The target surface covered by this antibody has two parts. One is greasy, built from strand residues L5 and L7 and helix residue L36, with the positive charge of R39 beside them; the heavy chain covers most of it. The other is a loop running from G115 to E121, where K117 and R118 carry positive charge and E120 and E121 negative charge. The light chain meets this loop together with the heavy chain's CDR-H3.

Target, an anti-sigma factor antagonist from Paracoccus: MQLTLLLQPDGLTIRVDEKRLDAAIATAFKDRVRGLIARGGPHVTLDLGGVEFMDSSGLGAVIAIYKAMPPGRQLTLTGLTPNVERVFQLTRMHTVLTIRKTGDAPEPPGDPDPGQKRPEE

Starting antibody, heavy and light variable domains: VH: QVQLVQSGAEVKKPGSSVKVSCKASGGNFMDEDYSWVRQAPGQGLEWMGGIDLKELKVNYAQKFQGRVTITADESTSTAYMELSSLRSEDTAVYYCAREDDESEALLFWGQGTLVTVSS VL: DIQMTQSPSSLSASVGDRVTITCRASQSVSKYLNWYQQKPGKAPKLLIYAISSLQSGVPSRFSGSGSGTDFTLTISSLQPEDFATYYCQQNLWYPETFGQGTKVEIK

Predicted starting complex, target first:
Amino acid sequence: MQLTLLLQPDGLTIRVDEKRLDAAIATAFKDRVRGLIARGGPHVTLDLGGVEFMDSSGLGAVIAIYKAMPPGRQLTLTGLTPNVERVFQLTRMHTVLTIRKTGDAPEPPGDPDPGQKRPEE
Amino acid sequence: QVQLVQSGAEVKKPGSSVKVSCKASGGNFMDEDYSWVRQAPGQGLEWMGGIDLKELKVNYAQKFQGRVTITADESTSTAYMELSSLRSEDTAVYYCAREDDESEALLFWGQGTLVTVSS
Amino acid sequence: DIQMTQSPSSLSASVGDRVTITCRASQSVSKYLNWYQQKPGKAPKLLIYAISSLQSGVPSRFSGSGSGTDFTLTISSLQPEDFATYYCQQNLWYPETFGQGTKVEIK
């Protein structure tokens, strides 16, 4: 299953490059994203703009990712297509998950990086 | 055996964008640190930015901040560098390079991609 | 940004000569000082990392030394295949920076 990572100093966007987020790929998708979150890192955005179809397994995977977010780090969804948006509305998950309009990169207030790549010594 | 194979040469007009690919083989793609380094004709090496996939961090040289975007696709083991708002002074050979864990230096280099920006 | 200043910018030498290239960092780079060789039309090749560690496959006539801000690449007996441009590089601080290069020409 295909993901594209867009890294910014203050955020990670994971774009799902699958037309269908369904039972065929839901477990692999969940495990891959949870593995990325476990590496650490900042605020996470899932870009579902390429996903034209999602079933209950796909929704369950998104919910599992949301529940796996460490305290203090947010999961944001963006780019929901009409069919996918309807799934979130019918299940009322839009009231639990943060959903943002496609194309808007988060502009969080960021602390400047200190500029040091490696520990001295 | 680690290899980095880059996309082919491009000719671009000022104001456009270019996206150079770097396909990696060998090693574990998601555990590696990739850099993009360019070299204008007759000039030295210039680091543009890098992506640390192990730590999920990206850094850009201030000179390119706002114009450069580095991305990665694990399923194809490919890193990308996109440079927007091209100018004639962006004419250069663009290299991807990967750090080696032992040396922590840029041991593995792609063959380079010539980008020519002309009217 | 850390400026890396190499000296000389170019040199000509005969086969068998001892060649010394210096690199000065505008602030300490600790051990994170590397040397690369680049031949025309080719990607750079790592020679030395961590100031003085010789990369596998690099001939023993190449050596590195120095500390803090002042570093040296030495070729003990120059060979015809050593015609190239040499770059120092620091990778302790972002942005990573290279010296401007030293072109070595064989007489």

Residues are numbered sequentially along each chain as shown. H: and L: mark the antibody's heavy and light chains, and a residue without a prefix belongs to the target. Structures and changes in binding alike come from a prediction model's computations, not from laboratory measurements. Each candidate is compared with the reference, the best design so far, which at first is the starting antibody.

Candidate 1: CDR-H2 and CDR-L3

Problem: H:V58->M lengthens a greasy side chain and H:N59->K adds a positive charge, both in CDR-H2. L:N91->W puts a large aromatic ring in CDR-L3. What does the trio do to the reference?

Solution: The set is predicted to be harmless, with binding about level, so the reference stays as it is. H:V58 packs against L7 and Q8, and H:M58 adds P9. H:K59 gains a salt bridge with D113, and L:W91 packs on R118 where L:N91 had a backbone hydrogen bond. Elsewhere, the salt bridge from H:D33 to K117 and two backbone hydrogen bonds disappear. Probably the gains and losses roughly cancel.

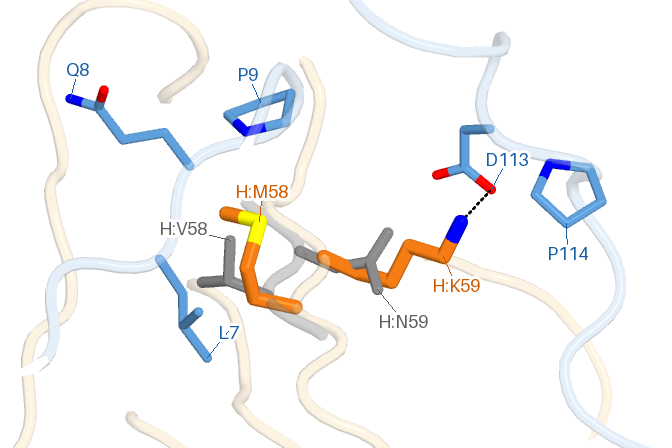
Close-up of H:V58->M and H:N59->K, with the old side chains gray, the new ones orange and target residues L7, Q8, P9, D113 and P114 blue. In every panel, a dashed line is a polar contact in that particular model; a bond that most other predictions lack is treated as absent in the text.

Candidate 2: CDR-H2 and CDR-L3

Problem: H:E55->K reverses a charge in CDR-H2. In CDR-L3, L:L92->Q swaps a greasy side chain for a polar one, and L:W93->R replaces an aromatic ring with a positive charge. Does the interface gain or lose?

Solution: Predicted binding is stronger, and all three substitutions enter the reference. L:L92 packs on Q116, R118 and E120; L:Q92 gives up that packing, but its side chain hydrogen-bonds to the backbone of R118. L:W93 packs on G115 and Q116, while L:R93 keeps G115 and forms a salt bridge with D113. H:E55 has no steady contact, and H:K55 only grazes the target. The new polar and charged contacts in CDR-L3 plausibly help, though the three changes are not separated.

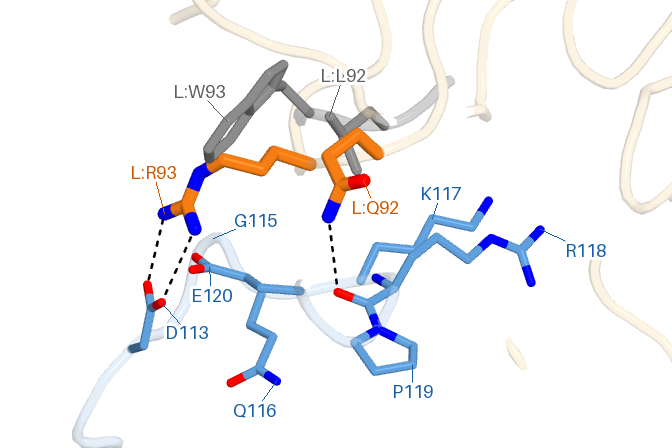
Close-up of L:L92->Q and L:W93->R, with target residues D113, G115, Q116, K117, R118, P119 and E120.

Candidate 3: CDR-H1, CDR-H2 and CDR-L1

Problem: H:D31->R turns a negative charge positive in CDR-H1. H:L53->I is a subtle change of shape in CDR-H2, and L:Y32->R replaces an aromatic ring with a positive charge in CDR-L1. Can the reference absorb them?

Solution: The predicted effect is strongly negative, and the reference is unchanged. H:D31 makes a salt bridge with R39, H:L53 gives R39 a backbone hydrogen bond, and L:Y32 packs on R118. The model cannot place the altered antibody with confidence, so the new contacts are unknown. A likely factor is charge, since two arginines now sit where the old residues met R39 and R118.

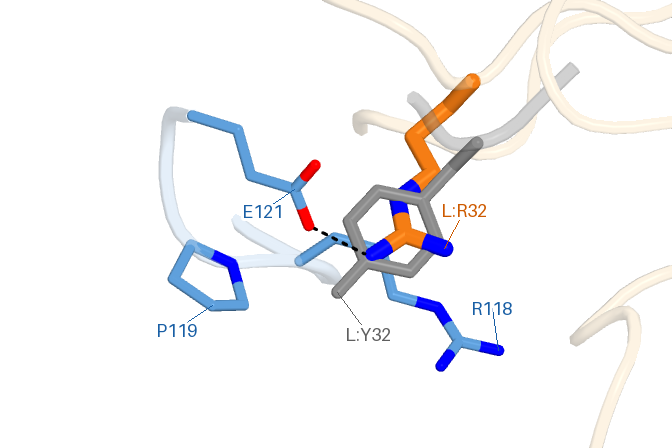
Close-up of L:Y32->R, with target residues R118, P119 and E121.

Candidate 4: CDR-H1, CDR-H2 and CDR-L3

Problem: H:M30->S shrinks a greasy side chain in CDR-H1, H:N59->I makes a polar position greasy in CDR-H2, and L:R93->E reverses the charge in CDR-L3. How does the set fare?

Solution: This candidate is expected to be a much weaker binder, and it is not carried forward. In the reference, H:M30 packs on L5, the side chain of H:N59 hydrogen-bonds to the backbone of P114, and L:R93 pairs with D113. No reliable placement emerges for the variant. Perhaps glutamate suffers near the like-charged D113, but the other two changes may matter as much.

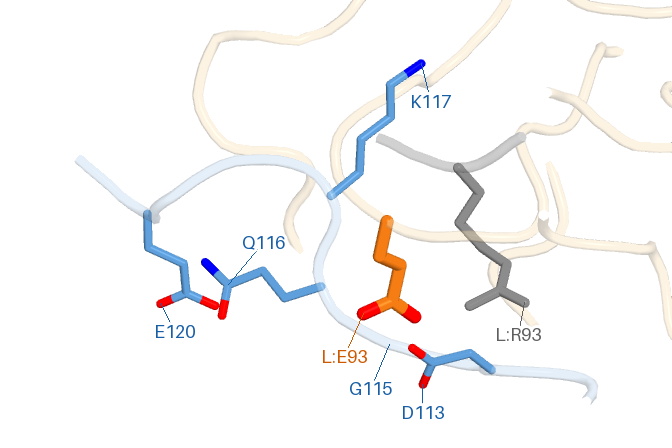
Close-up of L:R93->E, with target residues D113, G115, Q116, K117 and E120.

Candidate 5: CDR-H1, CDR-H2 and CDR-L1

Problem: H:D31->L trades a charge for a greasy side chain, H:L56->A cuts a greasy side chain down to a stub, and L:Y32->W enlarges an aromatic ring. Which way does binding move?

Solution: The modelled interface deteriorates, and the reference stands. H:D31 loses its salt bridge with R39, and H:L31 finds no steady contact in return. H:L56 packs on L36 and R39, whereas H:A56 only skims L7 and R39. L:W32 still packs on R118 and adds a hydrogen bond to the backbone of P119. The lost charge pair and the lost greasy bulk probably outweigh what is gained, including a new salt bridge from L:K31 to E121.

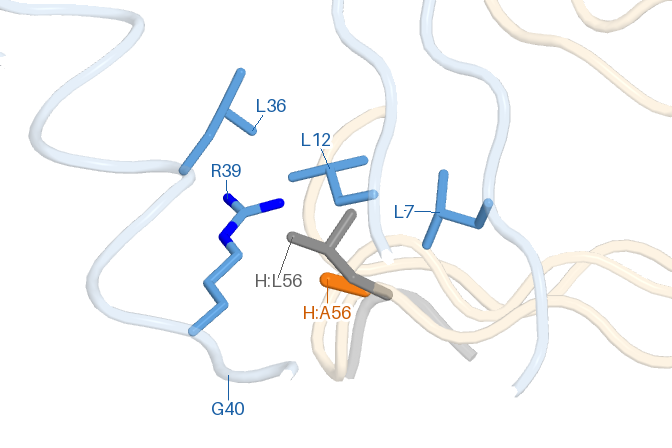
Close-up of H:L56->A, with target residues L7, L12, L36, R39 and G40.

Candidate 6: CDR-H1 and CDR-H3

Problem: H:Y34->L removes an aromatic ring from CDR-H1. In CDR-H3, H:E104->Q removes a negative charge while keeping a similar shape, and H:L107->A trims a greasy side chain. What follows?

Solution: Together they are predicted to be harmful, so the reference keeps its own residues. Only H:E104 has steady contacts to lose: a salt bridge, packing and a backbone hydrogen bond, all with R118. Glutamine cannot form the salt bridge, which may be part of the cost. The model is unsure of the variant's pose, and the effects of H:L34 and H:A107 cannot be told apart.

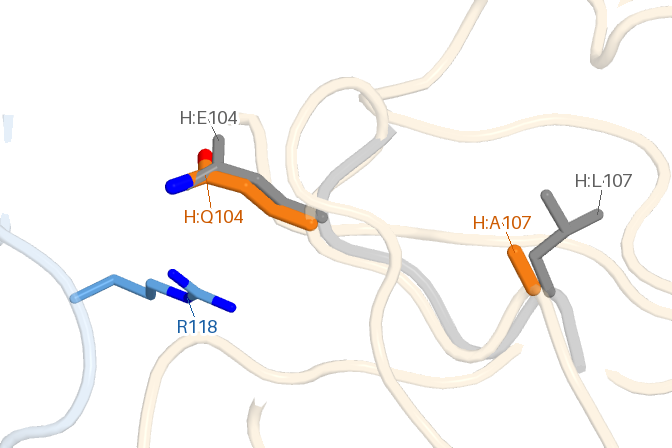
Close-up of H:E104->Q and H:L107->A, with target residue R118.

Candidate 7: CDR-H1, CDR-H2 and CDR-L1

Problem: H:M30->P puts a rigid residue in CDR-H1, H:V58->S makes a greasy position small and polar in CDR-H2, and L:Y32->T replaces a ring with a short polar side chain. Is the interface robust to this?

Solution: Predicted binding is much weaker, and nothing is kept. H:M30 packs on L5, H:V58 on L7, Q8 and P9, and L:Y32 on R118. How the variant would sit on the target is left uncertain. All three replacements offer less greasy surface than the originals, a plausible common cause.

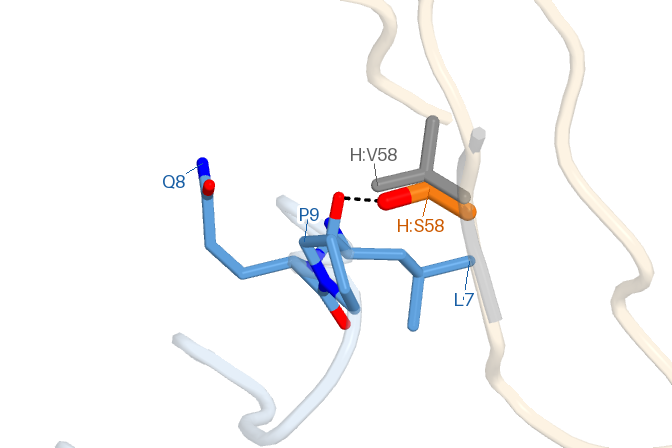
Close-up of H:V58->S, with target residues L7, Q8 and P9.

Candidate 8: CDR-H1 and CDR-H3

Problem: H:Y34->L, H:L106->F and H:L107->V exchange one greasy or aromatic side chain for another. Do such conservative substitutions matter?

Solution: They are expected to make a weaker binder, and the reference is retained. None of the three positions has a steady target contact before or after. Elsewhere, H:M30 gains packing on R39, while the side chain of H:K57 loses its hydrogen bond to the backbone of Q116. These contacts do not explain the result convincingly.

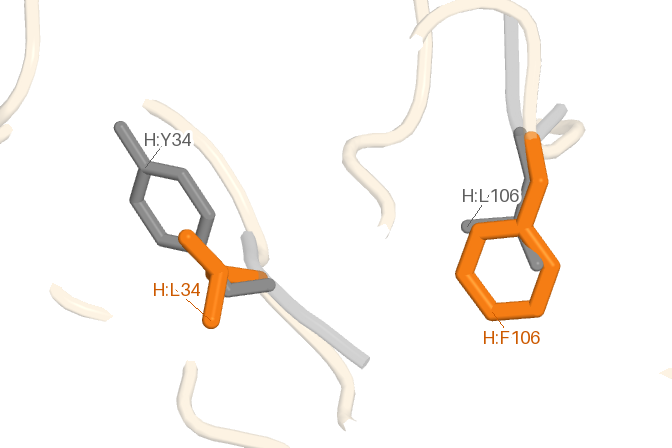
Close-up of H:Y34->L and H:L106->F, where no target residue is close enough to be drawn.

Candidate 9: CDR-H1 and CDR-L1

Problem: H:D31->W and H:D33->Y replace two acids in CDR-H1 with aromatic rings, while L:Y32->E replaces a ring with an acid in CDR-L1. Is this a fair exchange?

Solution: No: the predicted effect is negative, and the reference does not change. H:D31 pairs with R39 and H:D33 with K117, and neither tryptophan nor tyrosine can keep a salt bridge. That loss is the likeliest reason. L:Y32 packs on R118, and whether L:E32 makes up for it is unclear, because the variant's pose is not trustworthy.

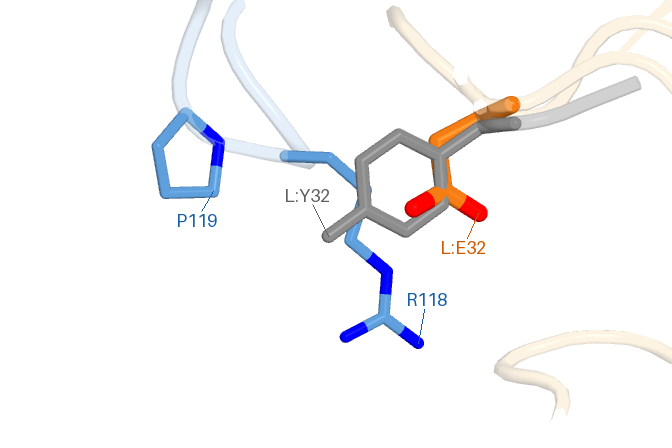
Close-up of L:Y32->E, with target residues R118 and P119.

Candidate 10: CDR-H1 and CDR-H2

Problem: H:D31->G strips away an acidic side chain, H:L53->T makes a greasy position polar, and H:K55->L makes a charged one greasy. What becomes of the heavy chain's grip?

Solution: The modelled interface deteriorates, and the substitutions are dropped. Glycine cannot replace the salt bridge between H:D31 and R39, a probable contributor. H:L53 offers R39 a backbone hydrogen bond, and H:K55 touches R39, G41 and K117 only lightly. The new arrangement is not resolved, so neither of these two changes can be judged alone.

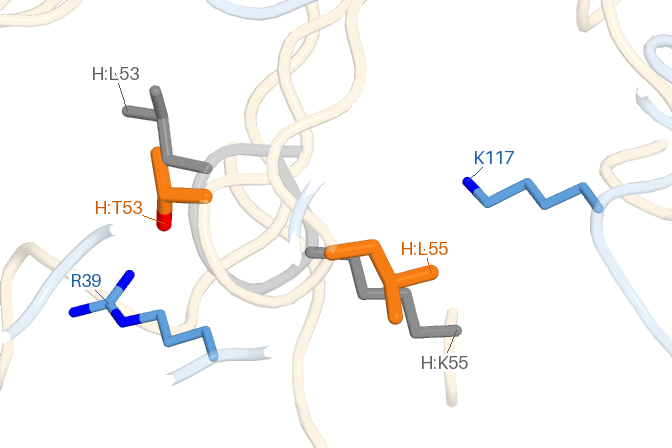
Close-up of H:L53->T and H:K55->L, with target residues R39 and K117.

Candidate 11: CDR-H2 and CDR-L3

Problem: H:I51->M changes the shape of a greasy side chain and H:L56->S makes another small and polar, both in CDR-H2. L:E96->L removes an acid from CDR-L3. Can binding hold?

Solution: It is predicted to weaken, leaving the reference in place. H:I51 packs on L7, H:L56 on L36 and R39, and L:E96 forms a salt bridge with K117. Serine offers little greasy surface and leucine no charge, so both probably hurt. The model gives no dependable view of the new contacts.

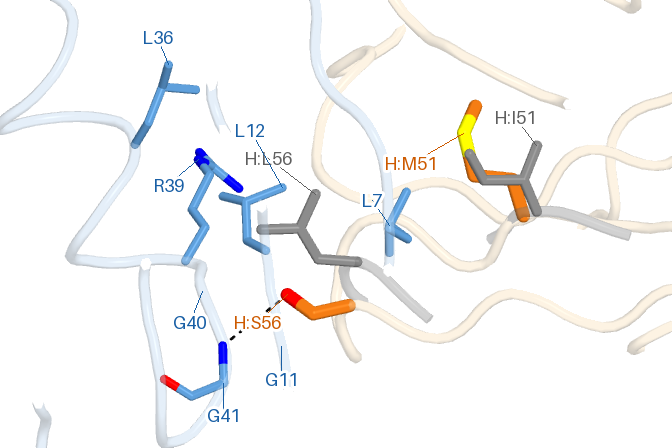
Close-up of H:L56->S and H:I51->M, with target residues L7, G11, L12, L36, R39, G40 and G41.

Candidate 12: CDR-H2 and CDR-L3

Problem: H:L53->S makes a greasy position small and polar, and H:K54->E reverses a charge beside it. L:E96->D keeps the acid in CDR-L3 but shortens it. Does the trio help?

Solution: The predicted effect is strongly positive, and the reference now carries all three. H:S53 keeps the backbone hydrogen bond to R39, H:E54 brushes R39 as lightly as H:K54 does, and L:D96 keeps the salt bridge with K117. H:M30 adds packing on L7 and H:L56 on L12, but the salt bridge from H:D33 to K117 is lost, as is packing on L36. These mixed contacts do not account for so large a gain, and no single substitution can claim it.

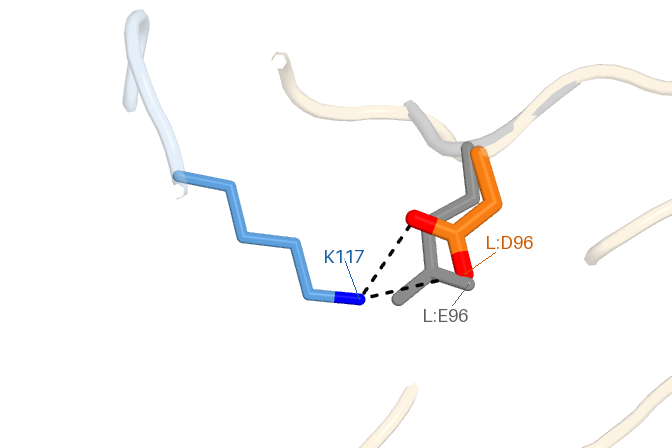
Close-up of L:E96->D, with the old binder laid onto the new pose and target residue K117.

Candidate 13: CDR-H2, CDR-H3 and CDR-L1

Problem: H:S53->L restores the starting residue in CDR-H2, H:E99->P swaps an acid for a rigid residue in CDR-H3, and L:K31->T removes a positive charge from CDR-L1. What happens?

Solution: This is expected to be a far weaker binder, and the reference remains. H:E99 forms salt bridges with K117 and R118, and L:K31 forms one with E121; neither replacement can carry these charges. That is a likely reason, although the return to H:L53 may also count. The pose is too uncertain to read.

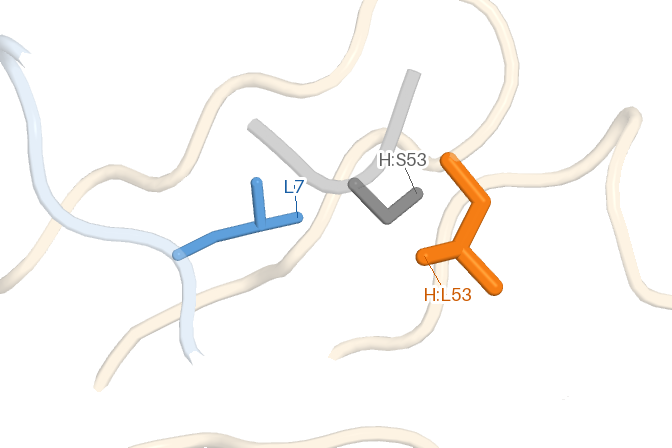
Close-up of H:S53->L, with target residue L7.

Candidate 14: CDR-H2 and CDR-L3

Problem: H:E54->P introduces a rigid residue, H:L56->R puts a positive charge in a greasy position, and L:R93->S removes one from CDR-L3. Does the reference tolerate them?

Solution: Predicted binding falls sharply, so none is adopted. H:L56 packs on L12 and R39, H:E54 barely reaches R39, and L:R93 packs on G115 and Q116. Arginine at H:56 probably sits poorly beside the like-charged R39. Without a confident placement, the shares of the other two stay open.

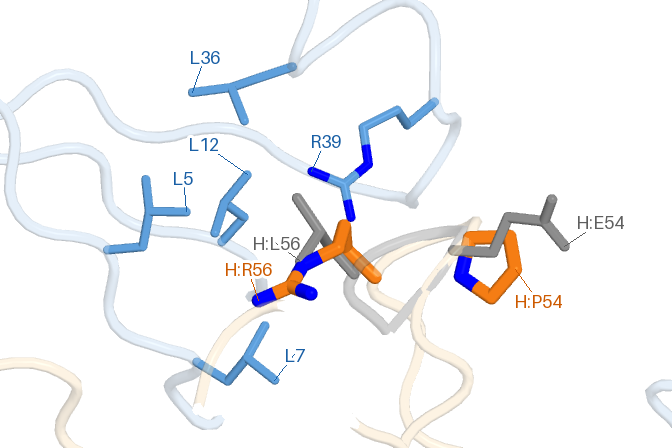
Close-up of H:L56->R and H:E54->P, with the variant laid onto the earlier design's pose and target residues L5, L7, L12, L36 and R39.

Candidate 15: CDR-H1 and CDR-L1

Problem: H:M30->F brings an aromatic ring to CDR-H1, where H:Y34->L removes one. L:Y32->M trades a ring for a flexible greasy side chain in CDR-L1. Is the balance favorable?

Solution: The modelled interface improves, and all three join the reference. H:F30 packs on L5 and L7 just as H:M30 does, and H:L34, like H:Y34, has no steady contact. L:M32 keeps its packing on R118 but loses a hydrogen bond to E121, while L:S30 gains one to E120. Preserved greasy packing probably makes the set tolerable; what makes it better is less clear.

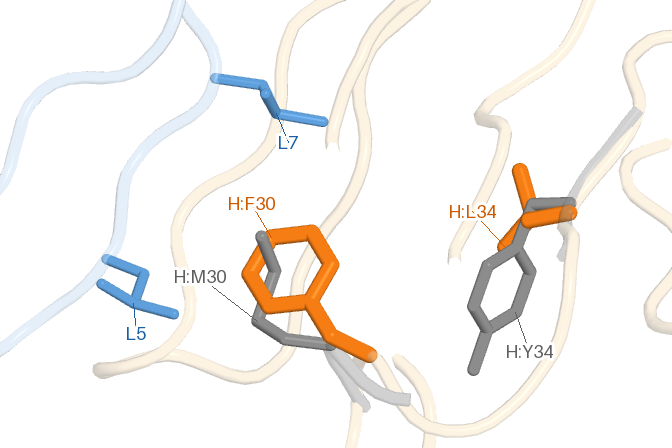
Close-up of H:M30->F and H:Y34->L, with target residues L5 and L7.

Candidate 16: CDR-H2 and CDR-L3

Problem: H:K55->L turns a charged side chain greasy, H:L56->R does the reverse next door, and L:Y94->F removes only a hydroxyl group from a ring in CDR-L3. Where does this lead?

Solution: The set is predicted to be very harmful, and the reference is kept. H:L55 packs on R39 and G40, where H:K55 packs on G40 alone. H:R56 holds L12 but loses R39, a loss that like charges may explain. L:F94 makes only slight contact with P114, G115 and K117, and its backbone pairing with G115 is gone.

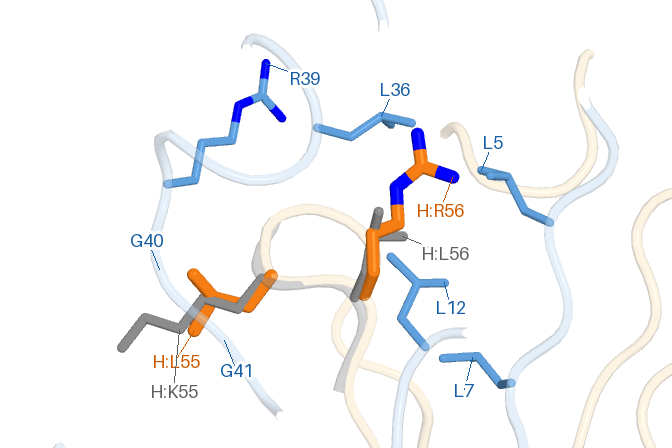
Close-up of H:L56->R and H:K55->L, with target residues L5, L7, L12, L36, R39, G40 and G41.

The reference after candidate 15 is therefore the best design overall. Its predicted binding is far stronger than the starting antibody's, and the model is moderately confident in its interface.

Final antibody, heavy and light variable domains: VH: QVQLVQSGAEVKKPGSSVKVSCKASGGNFFDEDLSWVRQAPGQGLEWMGGIDSEKLKVNYAQKFQGRVTITADESTSTAYMELSSLRSEDTAVYYCAREDDESEALLFWGQGTLVTVSS VL: DIQMTQSPSSLSASVGDRVTITCRASQSVSKMLNWYQQKPGKAPKLLIYAISSLQSGVPSRFSGSGSGTDFTLTISSLQPEDFATYYCQQNQRYPDTFGQGTKVEIK

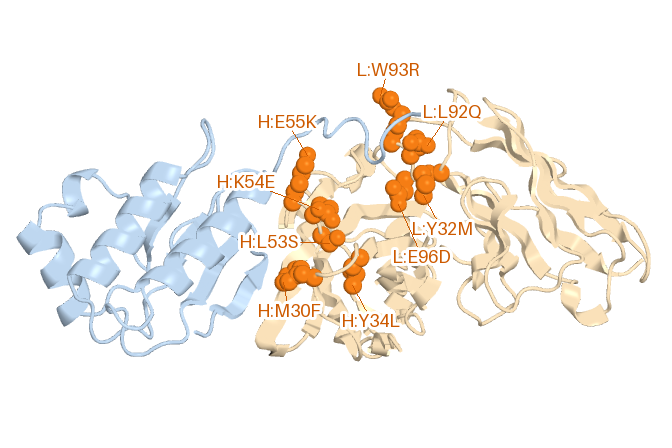
The whole final complex, with the target pale blue, the binder pale orange and the side chains that differ from the start shown as orange spheres.

What does this target want from a binder?

On the greasy patch, the predictions favor greasy side chains of good size. H:30 suits methionine or phenylalanine against L5 and L7, while sets with serine or proline there fare badly. H:56 is best left as leucine: every set with alanine, serine or arginine weakens predicted binding. H:58 accepts valine or methionine, but the one set with serine fails. H:I51 also packs on L7, and its only replacement came in a losing set.

Around the target's positive charges, the predictions favor acids. Every set that replaces H:D31 loses, although its salt bridge with R39 is absent from the final model. H:E99 and H:E104 face K117 and R118, and L:96 works as glutamate or aspartate against K117. Each was neutralized only alongside other changes, so its own share is uncertain.

Elsewhere the advice is looser. L:32 does well as tyrosine or methionine packed on R118, while arginine, threonine, tryptophan and glutamate all appear in losing sets. L:Q92 makes several hydrogen bonds along the loop from K117 to P119. L:R93 belongs to the improved designs, and sets with glutamate or serine there lose, yet it has no listed contact in the final model. Serine at H:53 and lysine at H:55 also arrive in winning sets, and sets that replace them lose.

Above all, the predictions advise against placing positive charge at H:31 or H:56, near R39, or shrinking the greasy side chains over L5, L7 and L12. Because substitutions were always tested in threes, these remain leanings rather than proofs.